Researcher: The target is a plant non-specific lipid-transfer protein: MAREKSVMCMVMVLGVASIIRGTGAAEECSTVTALVAACSSFVNYGTPDPTPGAPCCVAMTTLSNIASSTEMRQAVCRCVMDLITTYNPNATAIATLPGFCGVSLGFTIDPNTDCE

The starting binder is an antibody Fv: VH: EVQLQESGPSLVKPSQTLSLTCSVTGDSITYGFWSWIRKFPGNKLEYMGYIGGDGSTYYHPSLKSRISITRDTSKNQYYLQLNSVTTEDTATYYCARDRLYYWGQGTSVTVSS VL: DIVLTQSPATLSVTPGDSVSLSCRASQSVNRLLHWYQQKSHESPRLLIKYASTLESGIPSRFSGSGSGTDFTLSINSVETEDFGMYFCQQDNYFPLTFGGGTKLEIK

Co-folded model of the target and the binder:
Amino acid sequence: MAREKSVMCMVMVLGVASIIRGTGAAEECSTVTALVAACSSFVNYGTPDPTPGAPCCVAMTTLSNIASSTEMRQAVCRCVMDLITTYNPNATAIATLPGFCGVSLGFTIDPNTDCE
Amino acid sequence: EVQLQESGPSLVKPSQTLSLTCSVTGDSITYGFWSWIRKFPGNKLEYMGYIGGDGSTYYHPSLKSRISITRDTSKNQYYLQLNSVTTEDTATYYCARDRLYYWGQGTSVTVSS
Amino acid sequence: DIVLTQSPATLSVTPGDSVSLSCRASQSVNRLLHWYQQKSHESPRLLIKYASTLESGIPSRFSGSGSGTDFTLSINSVETEDFGMYFCQQDNYFPLTFGGGTKLEIK
Repeated sequence: MAREKSVMCMVMVLGVASIIRGTGAAEECSTVTALVAACSSFVNYGTPDPTPGAPCCVAMTTLSNIASSTEMRQAVCRCVMDLITTYNPNATAIATLPGFCGVSLGFTIDPNTDCE
Repeated sequence: EVQLQESGPSLVKPSQTLSLTCSVTGDSITYGFWSWIRKFPGNKLEYMGYIGGDGSTYYHPSLKSRISITRDTSKNQYYLQLNSVTTEDTATYYCARDRLYYWGQGTSVTVSS
Repeated sequence: DIVLTQSPATLSVTPGDSVSLSCRASQSVNRLLHWYQQKSHESPRLLIKYASTLESGIPSRFSGSGSGTDFTLSINSVETEDFGMYFCQQDNYFPLTFGGGTKLEIK
């Protein structure tokens, strides 16, 4: 019983540590991509407009919390720019997404944004 | 229900700064995006820019050197400043929310000596 | 900037006629095109959003169609209250842009 509880706790801790360590090349952007994907209808098609409290804006709040330090904000910025290059989302939608949710990411979403 | 109301001077002299206020009731300016649009004599509409709920701004490239959009969230108001106006800035100015679904009543501004 | 070209510039009709107003975009705006009515001394009033979705409170005689670059606003059986200016507007690209308008007037 104690050994199985320790193994389950370690798995949960490792799961959390894996999310936190998602700052590597592929893992760095997987969390950002997953959070933006909660807004997939809006960012791909420009509709419906996100509202505070809906899943899209809950995800954007989480993303804003991740971007709380200068280093993390720059990492999130680079991932968002890579997402734009890779998927070519709707330009007005992705640019206005933080504003619709009332969250600040600390950078402007524009193809020419300098994340540094 | 959301309501937007423009206020400010109806007459401004050339080279001065045009300053307008949009007062918003029925919803908070801390989310969405909040725009300024103007309509020239002859019915041409021009999108001037926005301030977002996150405080970010966008300005039309042709106005970028002389426009500023700011806000006061405690008053639920946002503002337009347009520097160095000329008679060509004579227009009706509107504030509007989001994808321009909600418009204010408009305020007529004449730039004249 | 995306140029929206509306035609005709003026449309003179008798109440009861059915009309179609055209809006052409210089490049695809997908379905992110909206239609507004503006009467003298009033603010623009949203009629149609996303090319074809009728706004709540707008009479069913108004309809919209199209996608990409070619869009149409139709008014079935024009009423006297429908005379005024009609604008298309796109929000697929910044800056947001408006068409030059079509004036609907009584013949």

Where do they meet?

Modeller: The site spans the target's Phe42 to Pro52 and Asn90 to Ser104, both mixing helix and loop. The heavy chain lies against Pro52 and the stretch from Thr96 to Ser104, and reaches Gly46 and Asp49. The light chain meets Gly46, Thr47, Asn90, Thr92 and Thr96. Numbering is sequential along each chain, and binder residues are marked heavy or light. Every effect rests on a computer's assessment of a predicted interface, so neither structures nor outcomes are measured.

Researcher: Should heavy Phe33Trp with light Asp91Trp go into the affinity-maturation round?

Modeller: They are optional; predicted binding seems unaffected, so the starting design remains the current lead. Heavy Trp33 rests on the target's Thr96 and Phe100 just as phenylalanine does. Light 91 hydrogen-bonds to Thr92 through its backbone, which survives the swap. Light Tyr50 gains a hydrogen bond to Asp49, without evident benefit.

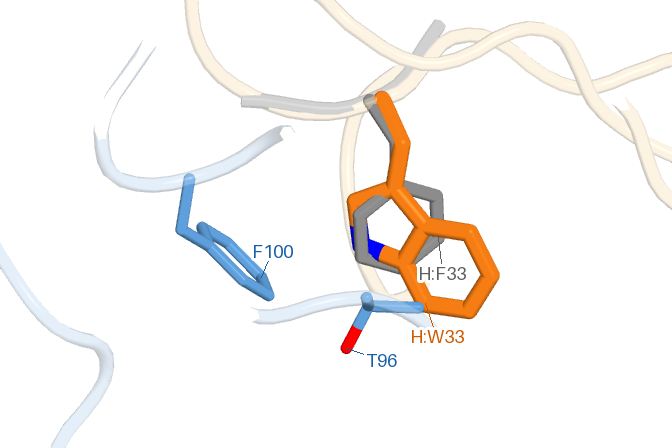
Heavy Phe33Trp beside Thr96 and Phe100, with the old side chain gray, the new one orange and target residues blue. Here and below, any dashes link polar atoms that lie close in one sampled model; the text follows the consensus of the predictions, so the two can differ.

Researcher: Is binding diminished in the heavy Asp98Leu variant?

Modeller: Yes, predicted binding is diminished. Heavy Asp98, in CDR-H3, lies against the target's Phe100 and near the like-charged Asp49. Leucine might seem a better neighbour for both, yet the model cannot place this variant reliably. The contacts don't explain why.

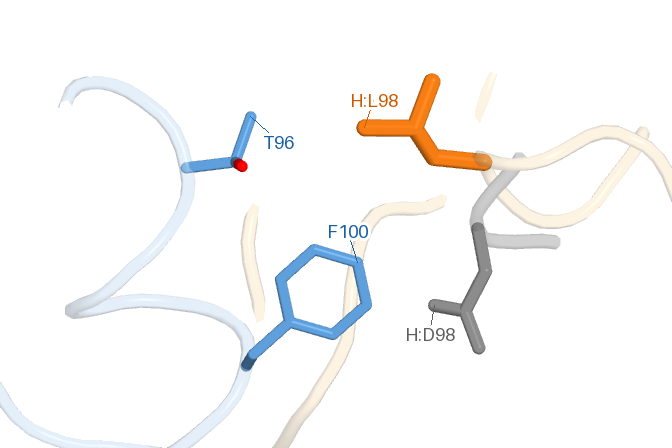
Heavy Asp98Leu near the target's Thr96 and Phe100.

Researcher: Is binding gained or reduced with heavy Asp54Ala plus heavy Asp98Glu?

Modeller: Sharply reduced, in the prediction, with no dependable pose. Heavy Asp54, in CDR-H2, touches the target's Pro98, Gly99 and Ser104. Alanine may be too short to do so, while glutamate at heavy 98 could carry its charge closer to Asp49. Either might be responsible.

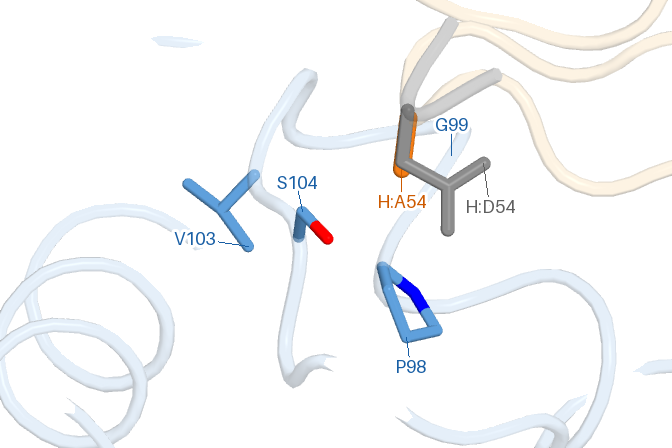
Heavy Asp54Ala, overlaid on the lead's pose, with the target's Pro98, Gly99 and Ser104.

Researcher: I'd welcome your opinion on whether heavy Tyr31Trp, light Asn92Arg and light Tyr93Ile together push affinity up or down.

Modeller: Down, as modelled. In the current lead, heavy Tyr31 rests on the target's Pro52, light Asn92 hydrogen-bonds to Asn90, and light Tyr93 grazes Thr92. The larger tryptophan and arginine may fit poorly, but the pose is uncertain and the three effects can't be separated.

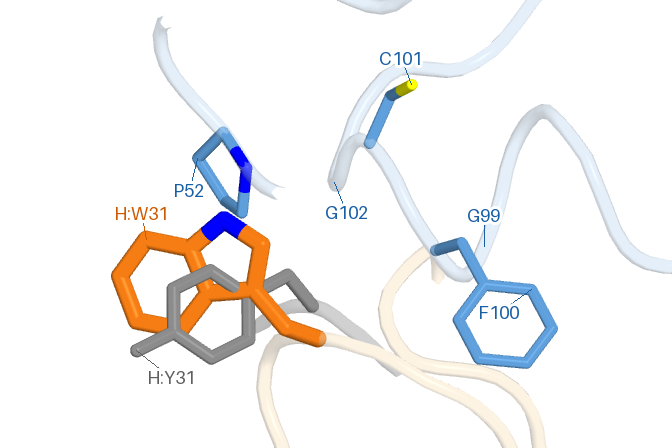
Heavy Tyr31Trp near the target's Pro52, Cys101 and Gly102.

Researcher: Do heavy Gly53Asp and light Asn92Thr make the binder stickier?

Modeller: No, it is predicted to be much less sticky, and no clear pose emerges. Heavy Gly53 skims the target's Gly99 and Gly102, where a side chain may lack room. Threonine at light 92 may also be too short to reach Asn90.

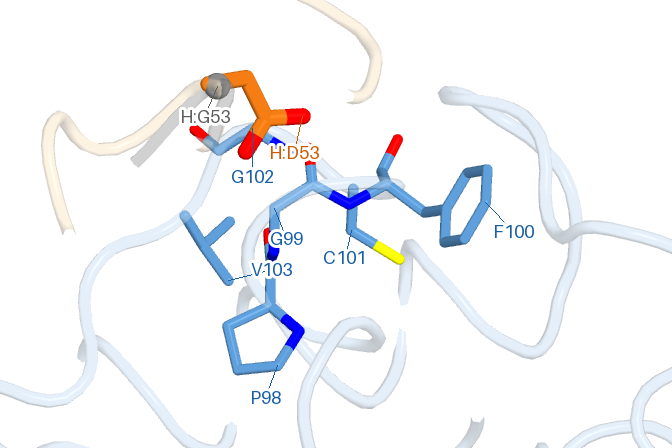
Heavy Gly53Asp, overlaid on the lead's pose, near the target's Gly99 and Gly102.

Researcher: Describe the change in predicted affinity resulting from light Phe94Gln.

Modeller: Predicted affinity falls steeply. Light Phe94, in CDR-L3, covers Thr92 and Thr96, one turn apart on a target helix. Threonines offer methyl groups to a flat, nonpolar ring, and flexible, polar glutamine is probably a poor replacement. The variant has no reliable placement.

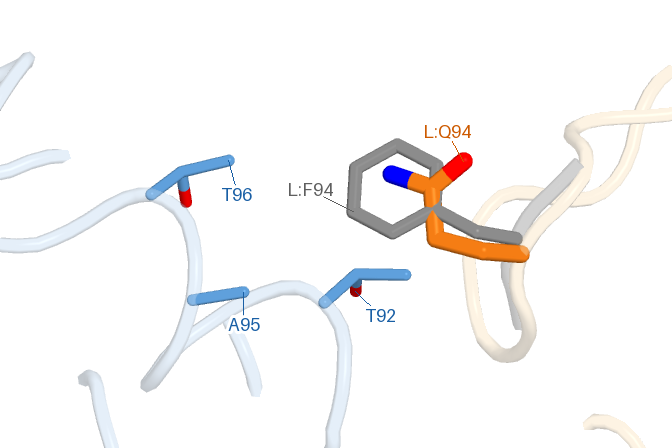
Light Phe94Gln, overlaid on the lead's pose, with the target's Thr92, Ala95 and Thr96.

Researcher: Should heavy Gly32Leu go into the maturation round?

Modeller: No; it seems to undermine predicted binding severely. Heavy Gly32, in CDR-H1, forms a backbone-to-backbone hydrogen bond with the target's Gly99. Such a close approach may not accommodate a branched side chain, though the variant's pose is too uncertain to show that.

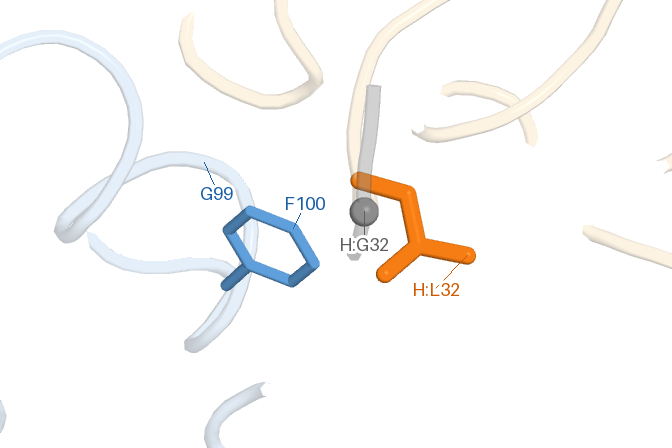
Heavy Gly32Leu beside the target's Gly99 and Phe100.

Researcher: Is binding diminished with heavy Gly53Gln and heavy Asp54Tyr?

Modeller: Yes, greatly diminished in the model, which finds no convincing pose. Both substitutions add bulk where CDR-H2 meets the target around Pro98, Gly99 and Ser104. Crowding is plausible, but I can't assign it to either one.

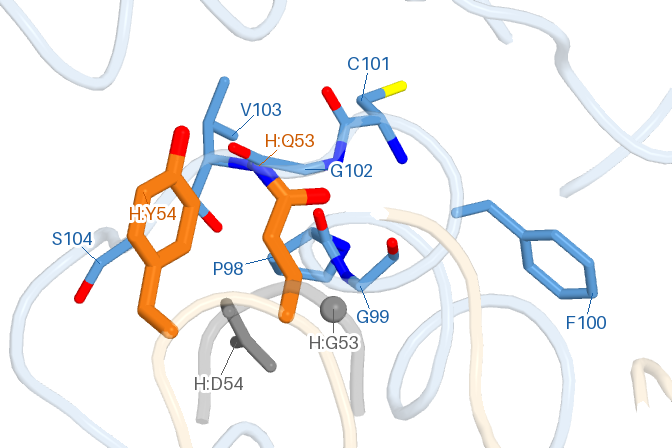
Heavy Asp54Tyr and Gly53Gln, overlaid on the lead's pose, along the target's Pro98 to Ser104.

Researcher: Is binding gained or reduced with light Leu32Tyr?

Modeller: Reduced, by prediction. Light Leu32, in CDR-L1, sits on the target's Gly46. Tyrosine instead hydrogen-bonds to the Asn44 backbone and leans on Asn90, while light Tyr50 gains a bond to the Gly46 backbone. However, heavy Arg99 loses its own bond to Gly46 and its salt bridge with Asp49, and heavy Asp54 leaves Pro98. The ring seems to shift the binder at a net cost.

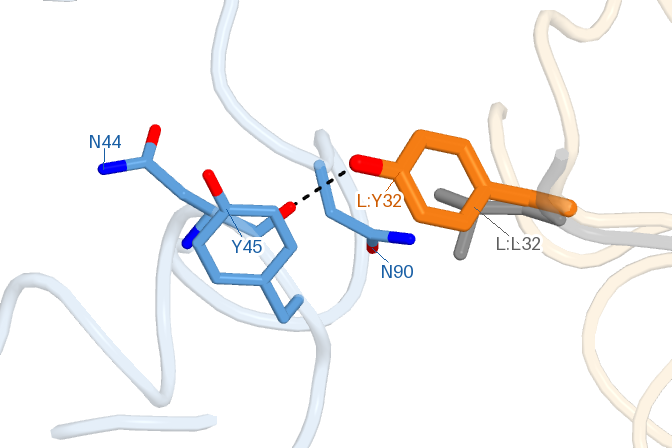
Light Leu32Tyr, with the lead overlaid on the new pose, near the target's Asn44, Tyr45 and Asn90.

Researcher: In your opinion, does light Asn92Pro push affinity up or down?

Modeller: Far down, the model suggests, and the pose becomes doubtful. Proline cannot reproduce the asparagine's hydrogen bond to the target's Asn90. It may also distort CDR-L3, whose neighbouring residues hold Thr92.

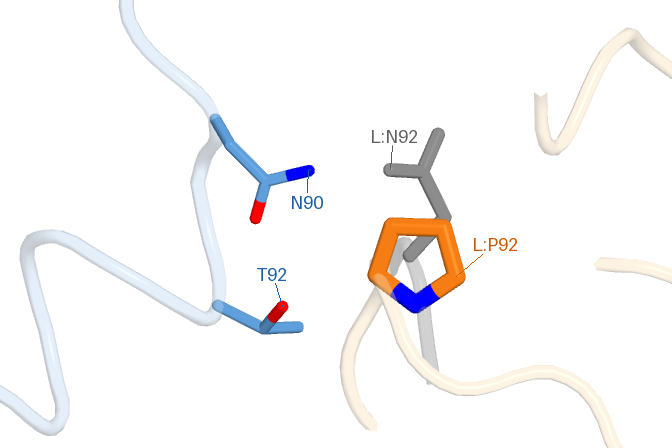
Light Asn92Pro, overlaid on the lead's pose, beside the target's Asn90 and Thr92.

Researcher: Do heavy Tyr31Phe and light Asp91Glu make the binder stickier?

Modeller: Yes, it is predicted to be stickier, and this becomes the current lead. Heavy Phe31 keeps the target's Pro52 and adds Cys101 and Gly102, perhaps because the ring settles closer without its hydroxyl. Light Glu91 retains the backbone bond to Thr92. The new contacts are at heavy 31, but neither substitution appears alone, so the credit is shared.

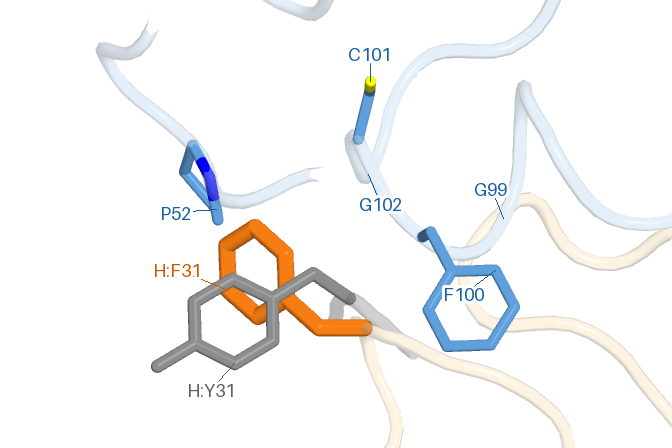
Heavy Tyr31Phe with the target's Pro52, Cys101 and Gly102.

Researcher: How does predicted affinity change with heavy Asp54Glu?

Modeller: It rises, and the substitution joins the current lead. Glutamate preserves the charge and the contacts with the target's Pro98, Gly99 and Ser104, and adds Val103. One extra methylene seemingly lets it lie along more of this loop without the bulk of a ring.

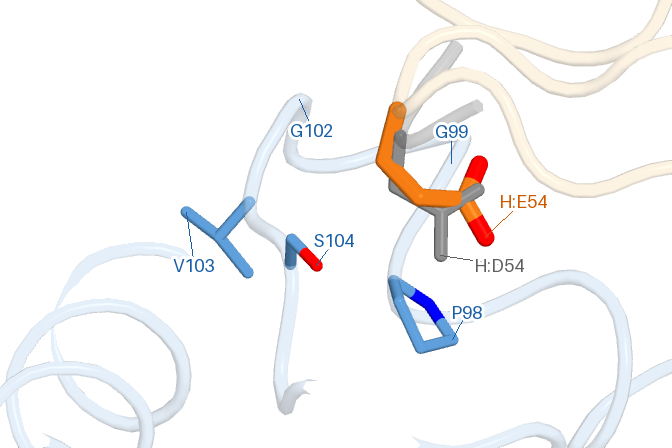
Heavy Asp54Glu with the target's Pro98, Gly99, Val103 and Ser104.

Researcher: Should heavy Gly32Glu with heavy Asp98Gly go into the maturation round?

Modeller: No; together they seem to undermine predicted binding badly. Heavy Glu32 keeps the backbone bond to the target's Gly99 and even touches Phe100, so that bond can survive a side chain. But heavy Gly98 makes no consistent contact, and heavy Glu54 slips off Gly99. Removing the like charge near Asp49 is evidently not enough to compensate.

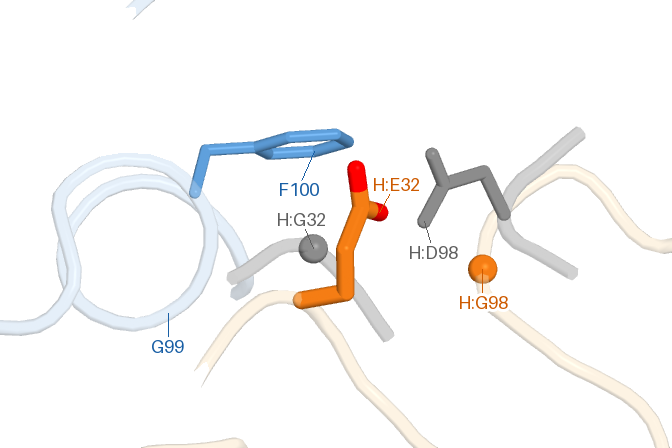
Heavy Gly32Glu and Asp98Gly near the target's Gly99 and Phe100.

Researcher: Is binding diminished in the variant with heavy Phe33Arg and heavy Arg99Lys?

Modeller: No; predicted binding is enhanced, and both enter the current lead. Heavy Arg33 still lies on the target's Thr96 and Phe100, presumably using its long aliphatic stem. Heavy Lys99 keeps the Gly46 backbone bond and the Asp49 salt bridge, and now also nestles against Asp49. Heavy Tyr101 gains packing and a hydrogen bond there too, and light Leu32 settles on Gly46. A closer fit around Asp49 may explain the pair's advantage.

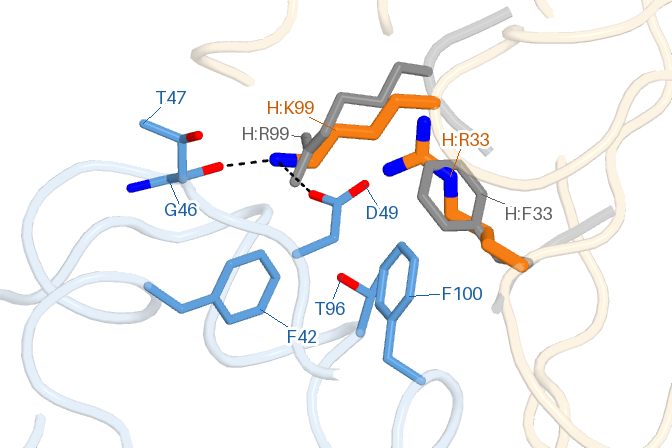
Heavy Arg99Lys and Phe33Arg with the target's Gly46, Asp49, Thr96 and Phe100.

Researcher: Is binding gained or reduced with heavy Gly53Glu plus light Glu91Trp?

Modeller: Heavily reduced, as computed, with no trustworthy pose. Heavy Gly53 just brushes the target's Gly99, and light Glu91 supplies the backbone bond to Thr92. Tryptophan kept that bond earlier, which casts suspicion on heavy 53, although the surrounding sequence has since changed.

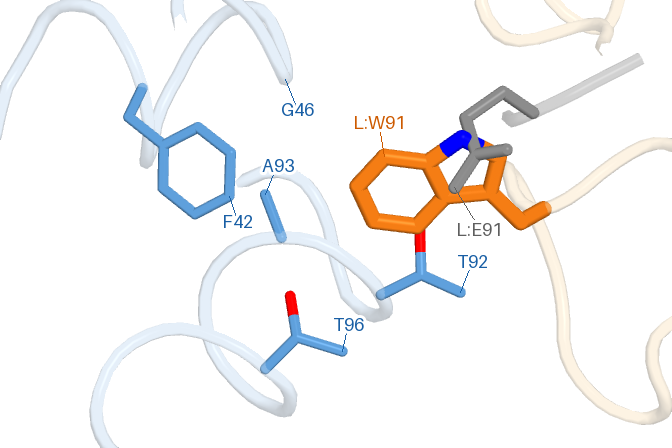
Light Glu91Trp near the target's Gly46, Thr92 and Thr96.

Researcher: What is your view of heavy Gly32Leu, heavy Lys99Asn and light Phe94Asn: affinity up or down?

Modeller: Predicted affinity goes a long way down, and the placement is unreliable. Heavy Gly32Leu was already costly alone. The asparagines also remove the positive charge facing the target's Asp49 and the ring covering Thr92 and Thr96, so several causes are possible.

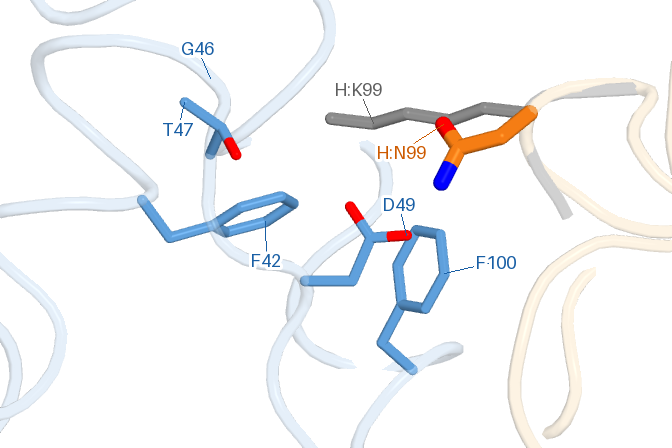
Heavy Lys99Asn, overlaid on the lead's pose, near the target's Gly46 and Asp49.

Researcher: Do heavy Thr30Asp, Gly53Asn and Asp98Gly make the binder stickier?

Modeller: No, it is expected to be far less sticky, and the model settles on no pose. Heavy Thr30 and Gly53 both sit at the edge of the target's Gly99, where added charge or bulk may be unwelcome. Glycine at heavy 98 also removes the side chain resting on Phe100.

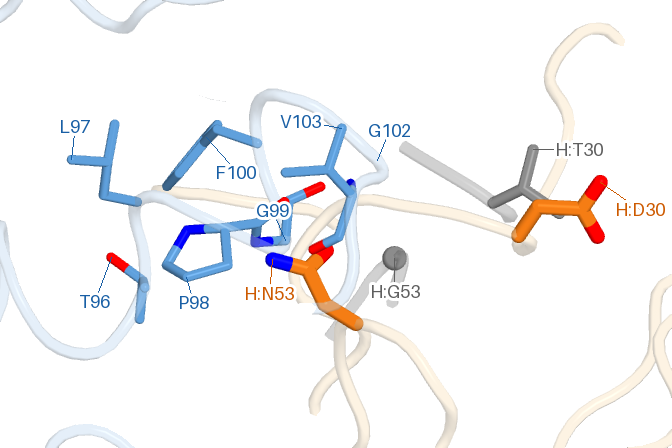
Heavy Gly53Asn and Thr30Asp, overlaid on the lead's pose, near the target's Gly99 and Gly102.

Researcher: Describe the change in predicted affinity from heavy Lys99His, light Leu32Asn and light Tyr93Phe.

Modeller: Predicted affinity rises, and all three are kept. Heavy His99 stays against the target's Asp49, trading the salt bridge for a hydrogen bond. It gives up the Gly46 backbone, which light Tyr50 takes over as that tyrosine and heavy Tyr101 leave Asp49. Light Asn32 exchanges packing on Gly46 for a hydrogen bond to Asn90. Light Phe93 rests on Ala91, a suitably nonpolar partner, whereas tyrosine only grazed Thr92. Which matters most is unresolved.

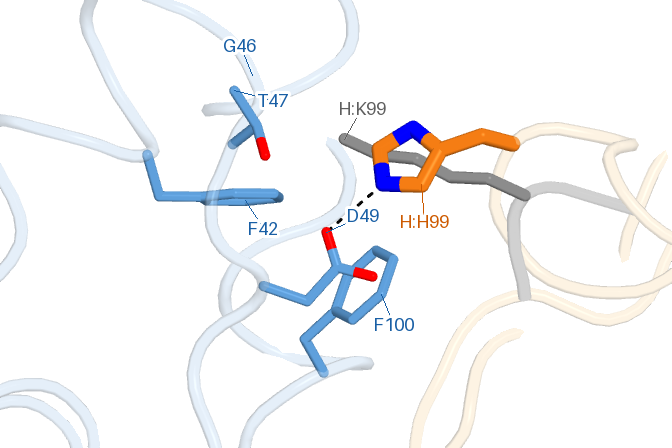
Heavy Lys99His near the target's Gly46, Thr47 and Asp49.

Researcher: Which design is best overall?

Modeller: That last variant, with a confidently modelled interface and far better predicted binding than the start. It carries heavy Tyr31Phe, Phe33Arg, Asp54Glu and Arg99His, with light Leu32Asn, Asp91Glu and Tyr93Phe: VH: EVQLQESGPSLVKPSQTLSLTCSVTGDSITFGRWSWIRKFPGNKLEYMGYIGGEGSTYYHPSLKSRISITRDTSKNQYYLQLNSVTTEDTATYYCARDHLYYWGQGTSVTVSS VL: DIVLTQSPATLSVTPGDSVSLSCRASQSVNRNLHWYQQKSHESPRLLIKYASTLESGIPSRFSGSGSGTDFTLSINSVETEDFGMYFCQQENFFPLTFGGGTKLEIK

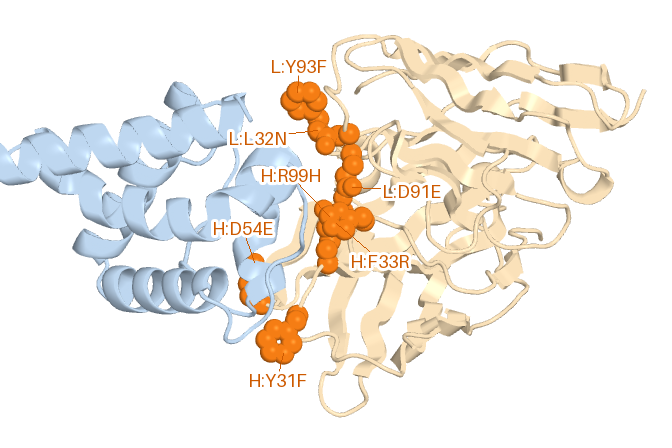
The final complex, with the target pale blue, the binder pale orange and side chains that differ from the start as orange spheres.

Researcher: What does this target want from a binder?

Modeller: The predictions favor rings on its small nonpolar patches: heavy Phe31 on Pro52 and Cys101, light Phe93 on Ala91, and light Phe94 on Thr92 and Thr96. Heavy Tyr50 and Arg33 also cover Thr96, though heavy 33 accepts rings too.

Near the target's Gly99, they favor glycine at heavy 32 and 53, with heavy Glu54 reaching along to Ser104. Asp49 suits a hydrogen-bond donor at heavy 99, without requiring a salt bridge. Light Asn32, light Tyr50 and the backbone of light 91 supply bonds to Asn90, Gly46 and Thr92, respectively.

They disfavor tyrosine at light 32, proline at light 92, polar replacements at light 94 and side chains at heavy 32 or 53, although heavy 53 only ever changes alongside other positions. They also favor keeping heavy Asp98 despite the like charge nearby, since every variant replacing it is predicted to bind less well.